The target is the human UPF0696 protein C11orf68.

Target sequence: EDGFTAEHLAAEAMAADMDPWLVFDARTTPATELDAWLAKYPPSQVTRYGDPGSPNSEPVGWIAVYGQGYSPNSGDVQGLQAAWEALQTSGRPITPGTLRQLAITHHVLSGKWLMHLAPGFKLDHAWAGIARAVVEGQLQVAKVSPRAKEGGRQVICVYTDDFTDRLGVLEADSAIRAAGIKCLLTYKPDVYTYLGIYRANRWHLCPTLYESRFQLGGSARGSRVLDRANNVELT

Starting minibinder: GSRELRKEVRELILKAWLLVFKAVELAEKGDVSEAIQVLREAADLFQEAAKLAQKAGDPELAIRALEMAAWVLEYIARLLEKQGKPDEAKQAKERAEQIKEKE

In silico complex, binder last:
């Protein structure tokens, strides 16, 4: 919500990226094994640091599911960061179009739908639905944070491979809703994460590109999606 | 024990990342000298985390923490070049290379 909270969550995510992940990889593991894996590692019970009594004995940074088509490619992040630094001193205006062009030029096109849920049945159920959608091919890649010691909401990230492909982003939203998820979703391109743009900034850049709100009845997609940059409803 | 050391390492790493994001915000606002000071603290925390990770029997995390410390020093070098301080930038780059050689 506020930029300070977003920066803390980003720092926690960066720290978690440095630890091992628990991964179900559909490229090498039969789909029939998914339900047993989900039962063994519910995100409400997998602990960040491997607490006694949890299913994991070692620290876990993320729990992830990779779809059949997953291809790990983050693009030219170093070139992106250097170009961003040069742009800031150039005197040229910095706009959302500027960030879009940088992302395209450096092939840093991934982005993610985010949802935040409290530990418990709703989180585990939502994750299971997302994981099944990934293995079945409706979604590409997803991850969920493990349970932290102090408790608090956990995050599910559902990735798309190209934030400039609006239809692909909206299709991912639809697949998430088809899995029965009714909470607020926000979409953030990874380019903003790599450049450290998380809260109100002097360029008025909005790291949340889209919001999706569940809509009961009337909507073909089951949600209303708002383009935050242009304040325009897309559905 | 070793489990508690591993948690302490992760706390240092979290603090280091929080400082990195604070420094990015400072640099965004034009407070580049302050950003550099905060980044030096972050680099020191990553190095401390690496030493403690090694002691805790987690050499993979120690290597990654050293890689982050080096990355922070390279970021410091880029900021120093923007300030017109190429000699200080060179020193930061040399320190980053020394860290990479130690991992």
């Amino acid at each position: 919500e506020d930029g300070f909270t977003a920066e803390h969550l980003a720092a926690e995510a960066m720290a978690a990226d440095m630890d091992p992940w628990l991964v179900f990889d559909a490229r090498t593991t039969p789909a029939t094994e998914l339900d047993a894996w989900l039962a063994k590692y519910p995100p409400s019970q997998v602990t960040r640091y491997g607490d006694p009594g949890s299913p994991n004995s070692e620290p876990v940074g993320w729990i992830a599911v990779y779809g059949q088509g997953y291809s790990p490619n983050s693009g030219d992040v170093q070139g992106l960061q250097a170009a961003w630094e040069a742009l800031q001193t150039s005197g040229r205006p910095i706009t959302p179009g500027t960030l879009r062009q940088l992302a395209i030029t450096h092939h840093v096109l991934s982005g993610k739908w985010l949802m935040h849920l409290a530990p418990g049945f709703k989180l585990d159920h939502a994750w299971a639905g997302i994981a099944r959608a990934v293995v079945e091919g409706q979604l590409q890649v997803a991850k969920v944070s493990p349970r932290a010691k102090e408790g608090g909401r956990q995050v599910i990230c559902v990735y798309t491979d190209d934030f400039t492909d609006r239809l692909g982003v909206l299709e991912a939203d639809s697949a998430i809703r088809a899995a029965g998820i009714k909470c607020l979703l926000t979409y953030k391109p990874d380019v903003y994460t790599y450049l450290g743009i998380y809260r109100a900034n002097r360029w008025h850049l909005c790291p949340t590109l889209y919001e999706s709100r569940f809509q009961l009845g009337g909507s073909a997609r089951g949600s209303r999606v708002l383009d935050r940059a242009n304040n325009v409803e897309l559905t | 024990g070793s489990r508690e050391l591993r948690k302490e390492v992760r706390e240092l790493i979290l603090k280091a990342w929080l400082l990195v994001f604070k420094a990015v915000e400072l640099a965004e606002k034009g407070d580049v000298s302050e950003a550099i000071q905060v980044l030096r603290e972050a680099a020191d925390l990553f190095q401390e985390a690496a030493k403690l990770a090694q002691k805790a029997g987690d050499p993979e995390l120690a290597i990654r923490a050293l890689e982050m410390a080096a990355w922070v020093l390279e970021y410091i070098a880029r900021l120093l070049e923007k300030q017109g301080k190429p000699d200080e930038a060179k020193q930061a780059k040399e320190r980053a290379e020394q860290i990479k050689e130690k991992e």

All structures and binding effects described here are computed predictions, not experimental measurements.

## Mutant 1: E25Y

Binder E25, on helix 1, forms a salt bridge with target R199 but lies near the like-charged target E7. With tyrosine there, predicted affinity is about the same, and the starting design remains the incumbent. Y25 rests against target R199, so losing the salt bridge may be offset by new packing and less repulsion.

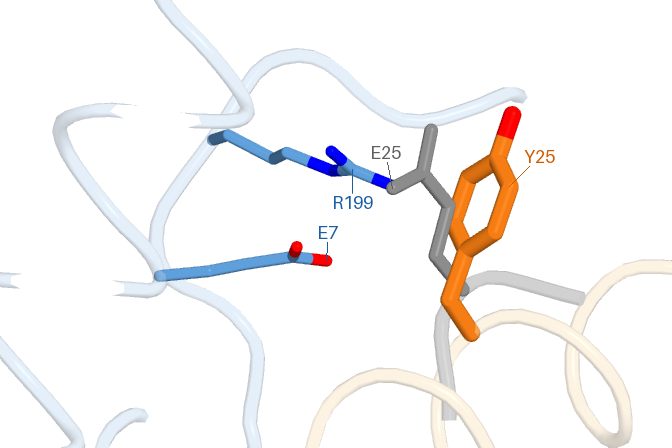
E25Y beside target E7 and R199, with the old side chain gray, the new one orange and target residues blue. Here and below, any dashes link polar atoms that lie close in one sampled model; some don't hold up in repeat predictions, and the text doesn't count them.

## Mutant 2: I13W + E28N

On helix 1, I13 contacts target A15 and M18, while E28 lies against target W203 and makes a backbone hydrogen bond to target R202. The mutant is predicted to bind far more weakly and is dropped. It cannot be placed reliably on the target. Tryptophan may be too bulky at position 13, but neither substitution is tested alone.

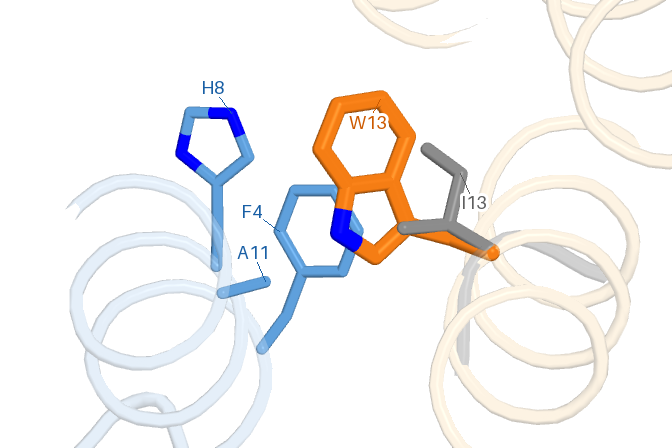
I13W with the binders superimposed, showing target F4, H8 and A11.

## Mutant 3: A27F + E28D

Binder A27 has no stable target contact, and its helix 1 neighbour E28 meets target R202 and W203. The modelled interface improves, making this the incumbent. F27 lies against target E85 and Q88, while D28 keeps the glutamate's contacts and adds a hydrogen bond to target Q88. Either the added surface or the shorter acid's geometry could be responsible.

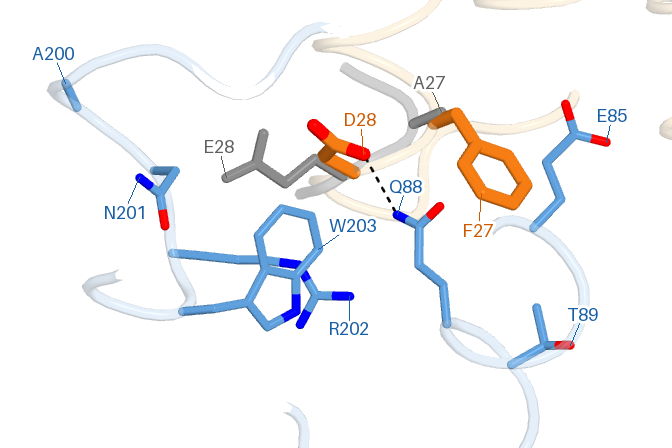
A27F + E28D with target E85, Q88, R202 and W203.

## Mutant 4: L18V + F21E

Midway along helix 1, L18 touches target H8 and A11, and F21 sits among target E7, A10, A11, M14 and Y198. Predicted affinity decreases sharply, so the incumbent stays. No dependable binding arrangement emerges. Putting a carboxylate in a largely nonpolar site beside target E7 is a likely cost, and the shorter valine may also lose packing.

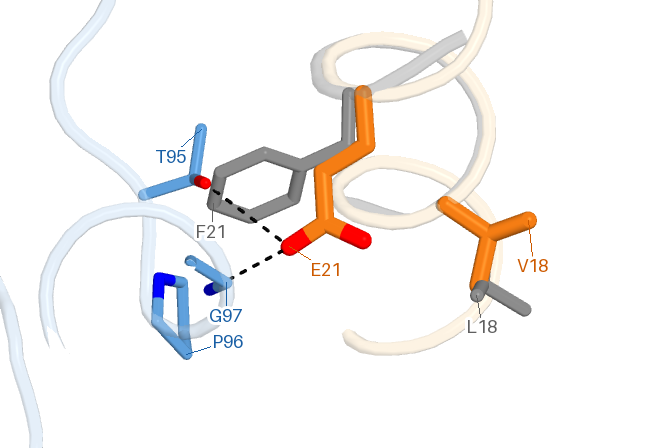
L18V + F21E with the binders superimposed, showing target T95, P96 and G97.

## Mutant 5: R10H + I13V + W17F + V24F

All four positions lie on helix 1. R10 pairs with target D19 and leans on target Y49 and P59, close to the positive target R48. I13 contacts target A15 and M18, W17 covers those plus target A11 and M14, and V24 grazes target L195 and G196.

This combination is predicted to bind worse and is not kept. H10 trades the salt bridge for hydrogen bonds to target E12, R48 and Y49, and F17 no longer reaches target A15. V13 and F24 keep the same partners, while binder F21 loses target Y198. The lost charge pair and reduced aromatic coverage are both plausible causes.

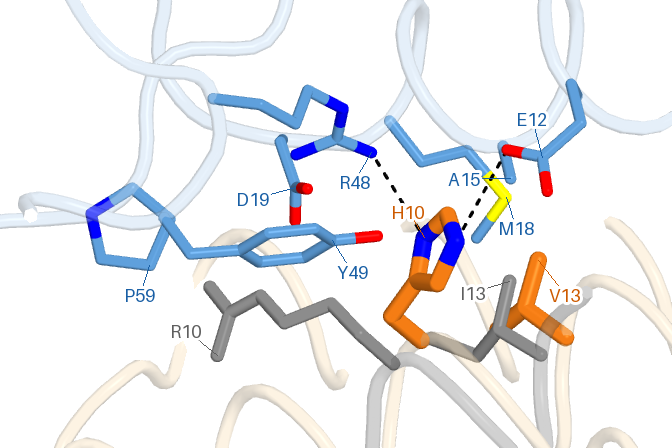
R10H + I13V with target E12, A15, M18, D19, R48 and Y49.

## Mutant 6: F21Y + F27A + L61M

Binder F21 occupies the site around target M14 and Y198, F27 meets target E85 and Q88, and L61 on helix 3 touches target M18. The modelled interface deteriorates severely, and the mutant is discarded. Its placement is too uncertain to assign contacts. Since the starting design docks with alanine at 27, the added hydroxyl at 21 is a reasonable suspect, though it is not isolated.

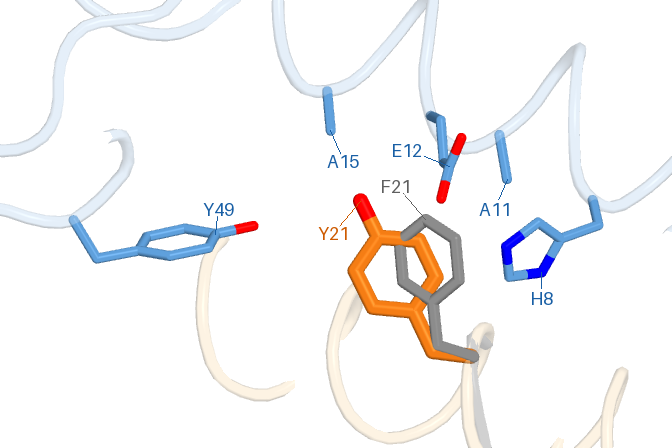
F21Y with the binders superimposed, showing target H8, A11, E12, A15 and Y49.

## Mutant 7: V24M + F27S + R64K + K82R

Binder V24 brushes target L195 and G196, and F27 contacts target E85 and Q88. On helix 3, R64 touches target M18 and hydrogen-bonds to its backbone, while K82 lies against target E85.

Predicted affinity increases slightly, and all four substitutions carry forward. R82 hydrogen-bonds to the backbone of target E85 and reaches target T89, and binder W71 picks up target Q81. M24 and K64 behave like their predecessors, while S27 has no stable contact. Gains along helix 3 may outweigh the lost phenyl ring.

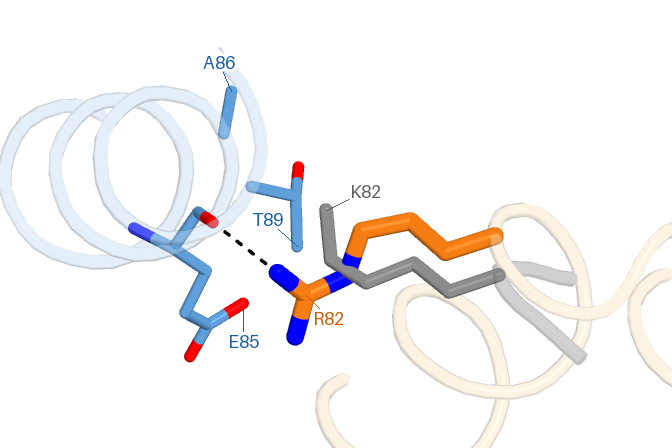
K82R with target E85, A86 and T89.

## Mutant 8: S27A + Y75M

Binder S27 lacks a consistent partner, and Y75 on helix 3 rests against target E85. Predicted binding hardly changes, leaving the incumbent in place. A27 also finds no partner, and M75 only skims target E85. The salt bridge from binder R6 to target E58 disappears too, suggesting that neither it nor the tyrosine is essential.

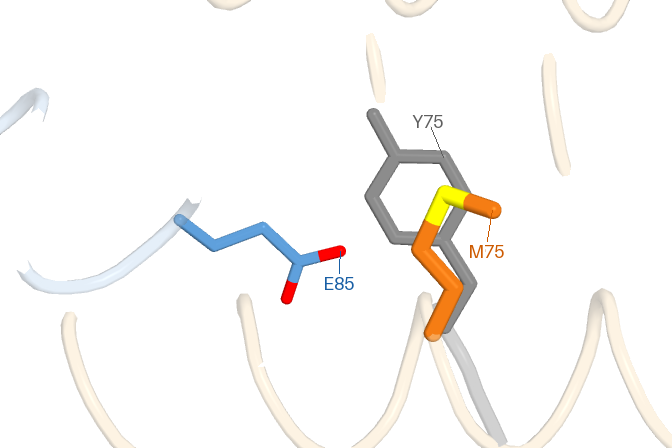
Y75M beside target E85.

## Mutant 9: M24Y + L61M

Binder M24 makes marginal contact with target L195 and G196, and L61 touches target M18. The pair is predicted to bind about as well as the incumbent and is not adopted. Y24 settles against target G196 and M61 extends to target D19, but binder W71 and E74 lose target Q81 and Q78, respectively. These changes may cancel.

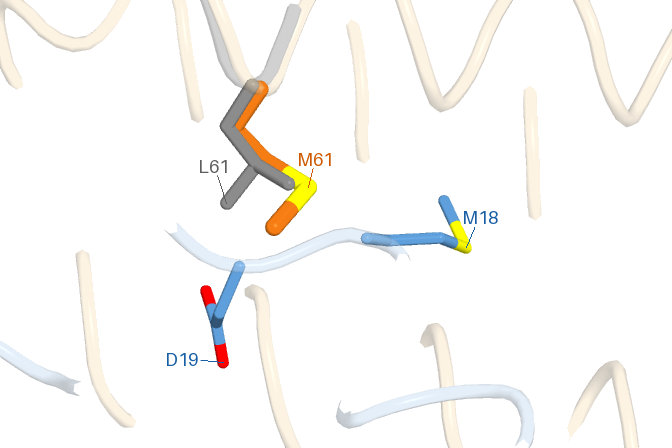
L61M, from M24Y + L61M, with target M18 and D19.

## Mutant 10: L61M

Here the leucine against target M18 is replaced alone. The modelled interface is about as good as before, so L61 stays. Methionine again touches target M18 and D19, and its extra reach apparently adds little. This tolerance makes L61M an unlikely sole cause of mutant 6's result.

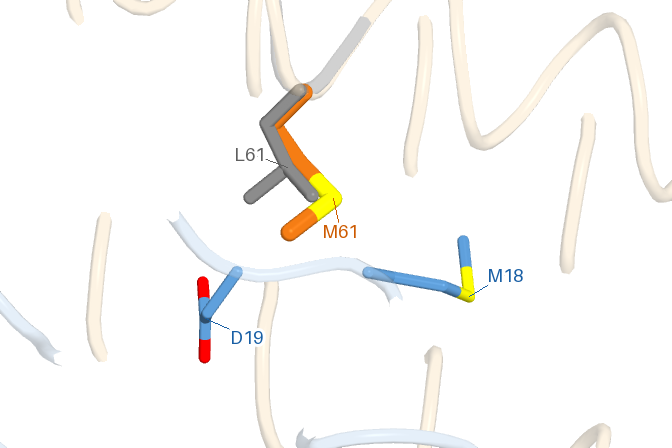
L61M alone with target M18 and D19.

## Mutant 11: F21L + M24L + D28F

Binder F21 contacts target A10, A11, M14 and Y198, and M24 grazes target L195 and G196. D28 hydrogen-bonds to target Q88 and R202 and touches target W203.

Predicted affinity holds roughly level, and the incumbent is retained. L21 loses target M14 but stays in the same site, and L24 remains marginal. F28 keeps the backbone bond and spreads across target W84, Q88, G196, I197 and W203. Leucine seems an acceptable nonpolar substitute at 21, although gains at 28 could mask a cost.

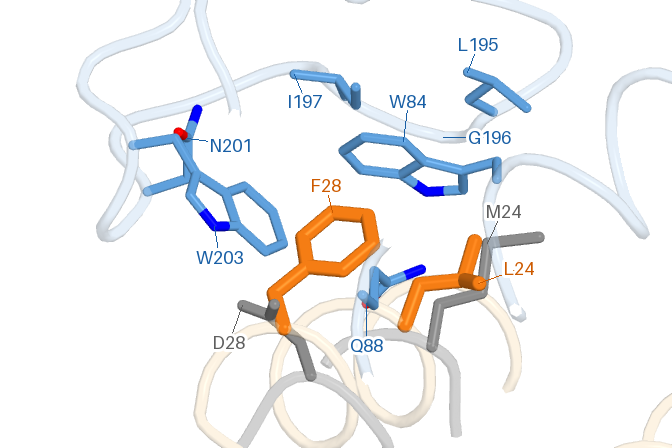
M24L + D28F with target W84, Q88, L195, G196, I197 and W203.

## Mutant 12: R6K + M24Y + Y75W

Early in helix 1, R6 forms a salt bridge with target E58. M24 just reaches target L195 and G196, and Y75 lies against target E85.

The mutant is predicted to bind more tightly and becomes the incumbent. K6 preserves the salt bridge, Y24 sits against both target L195 and G196, and W75 hydrogen-bonds to target E85. Fuller packing and the indole's NH donor could both help. M24Y brings no net gain in mutant 9, so any benefit from it may depend on context.

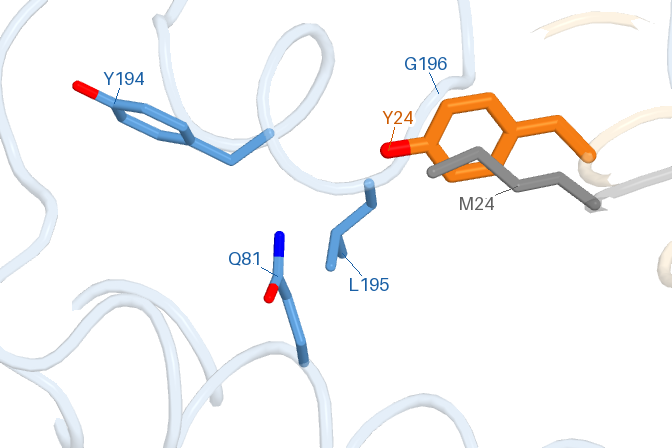
M24Y with target Q81, Y194, L195 and G196.

## Mutant 13: F46L

Binder F46, on helix 2, makes only glancing contact with target M18. Predicted affinity probably decreases, and phenylalanine is kept. L46 has no stable target contact, binder I13 loses target A15, and binder K64 loses its hydrogen bond to target M18, although new bonds form to target Q88 and T89. The ring may support neighbouring interface residues from behind.

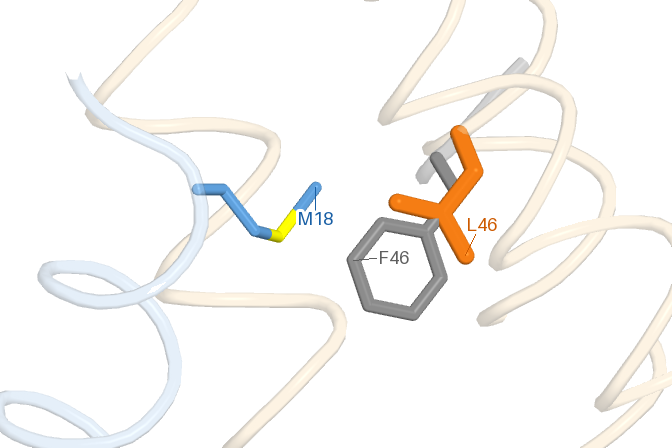
F46L beside target M18.

## Mutant 14: L14N

On helix 1, L14 lies against target A11 and E12. With asparagine, the binder is predicted to bind far worse, and the incumbent stands. The mutant docks differently, with N14 only brushing target D19 and P59. This single substitution suggests that nonpolar packing here helps hold the helix in position.

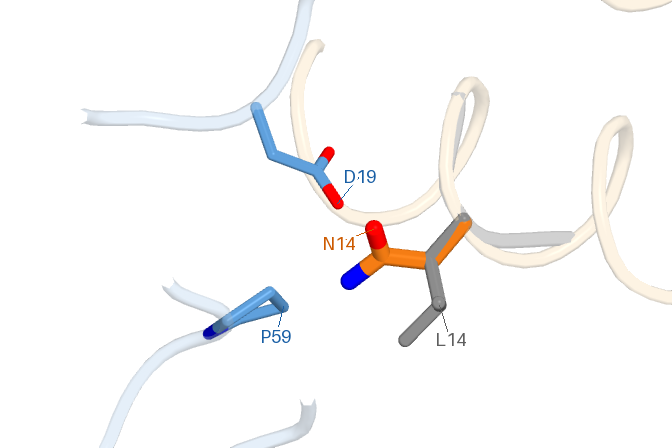
L14N with the binders superimposed, showing target D19 and P59.

## The resulting design

Mutant 12 is the best overall, with a confidently modelled interface and far better predicted binding than the start. It carries R6K + V24Y + A27S + E28D + R64K + Y75W + K82R.

Final sequence: GSRELKKEVRELILKAWLLVFKAYELSDKGDVSEAIQVLREAADLFQEAAKLAQKAGDPELAIKALEMAAWVLEWIARLLERQGKPDEAKQAKERAEQIKEKE

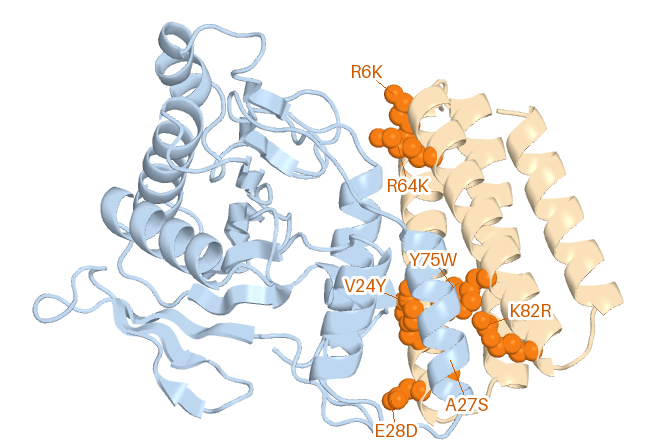
The final complex, with the target pale blue, the binder pale orange and side chains that differ from the start as orange spheres.

## What the predictions favor

The predictions favor a nonpolar stripe on binder helix 1, made of I13, L14, W17, L18 and F21, against target A11, M14, A15 and M18. The evidence is most direct for L14, since the others change only in combinations. Position 21 accepts phenylalanine or, in one combination, leucine, and position 61 accepts leucine or methionine.

Around this stripe, the favored design places basic residues at 6 and 10 opposite target E58 and D19, tyrosine at 24 against target L195 and G196, and aspartate at 28 beside target R202. On helix 3, W75, R78 and R82 offer hydrogen-bond donors and positive charge to target E85.

The predictions argue against a polar residue like asparagine at 14 and, more tentatively, against charge or a hydroxyl at 21, tryptophan at 13, and trimming the supporting F46.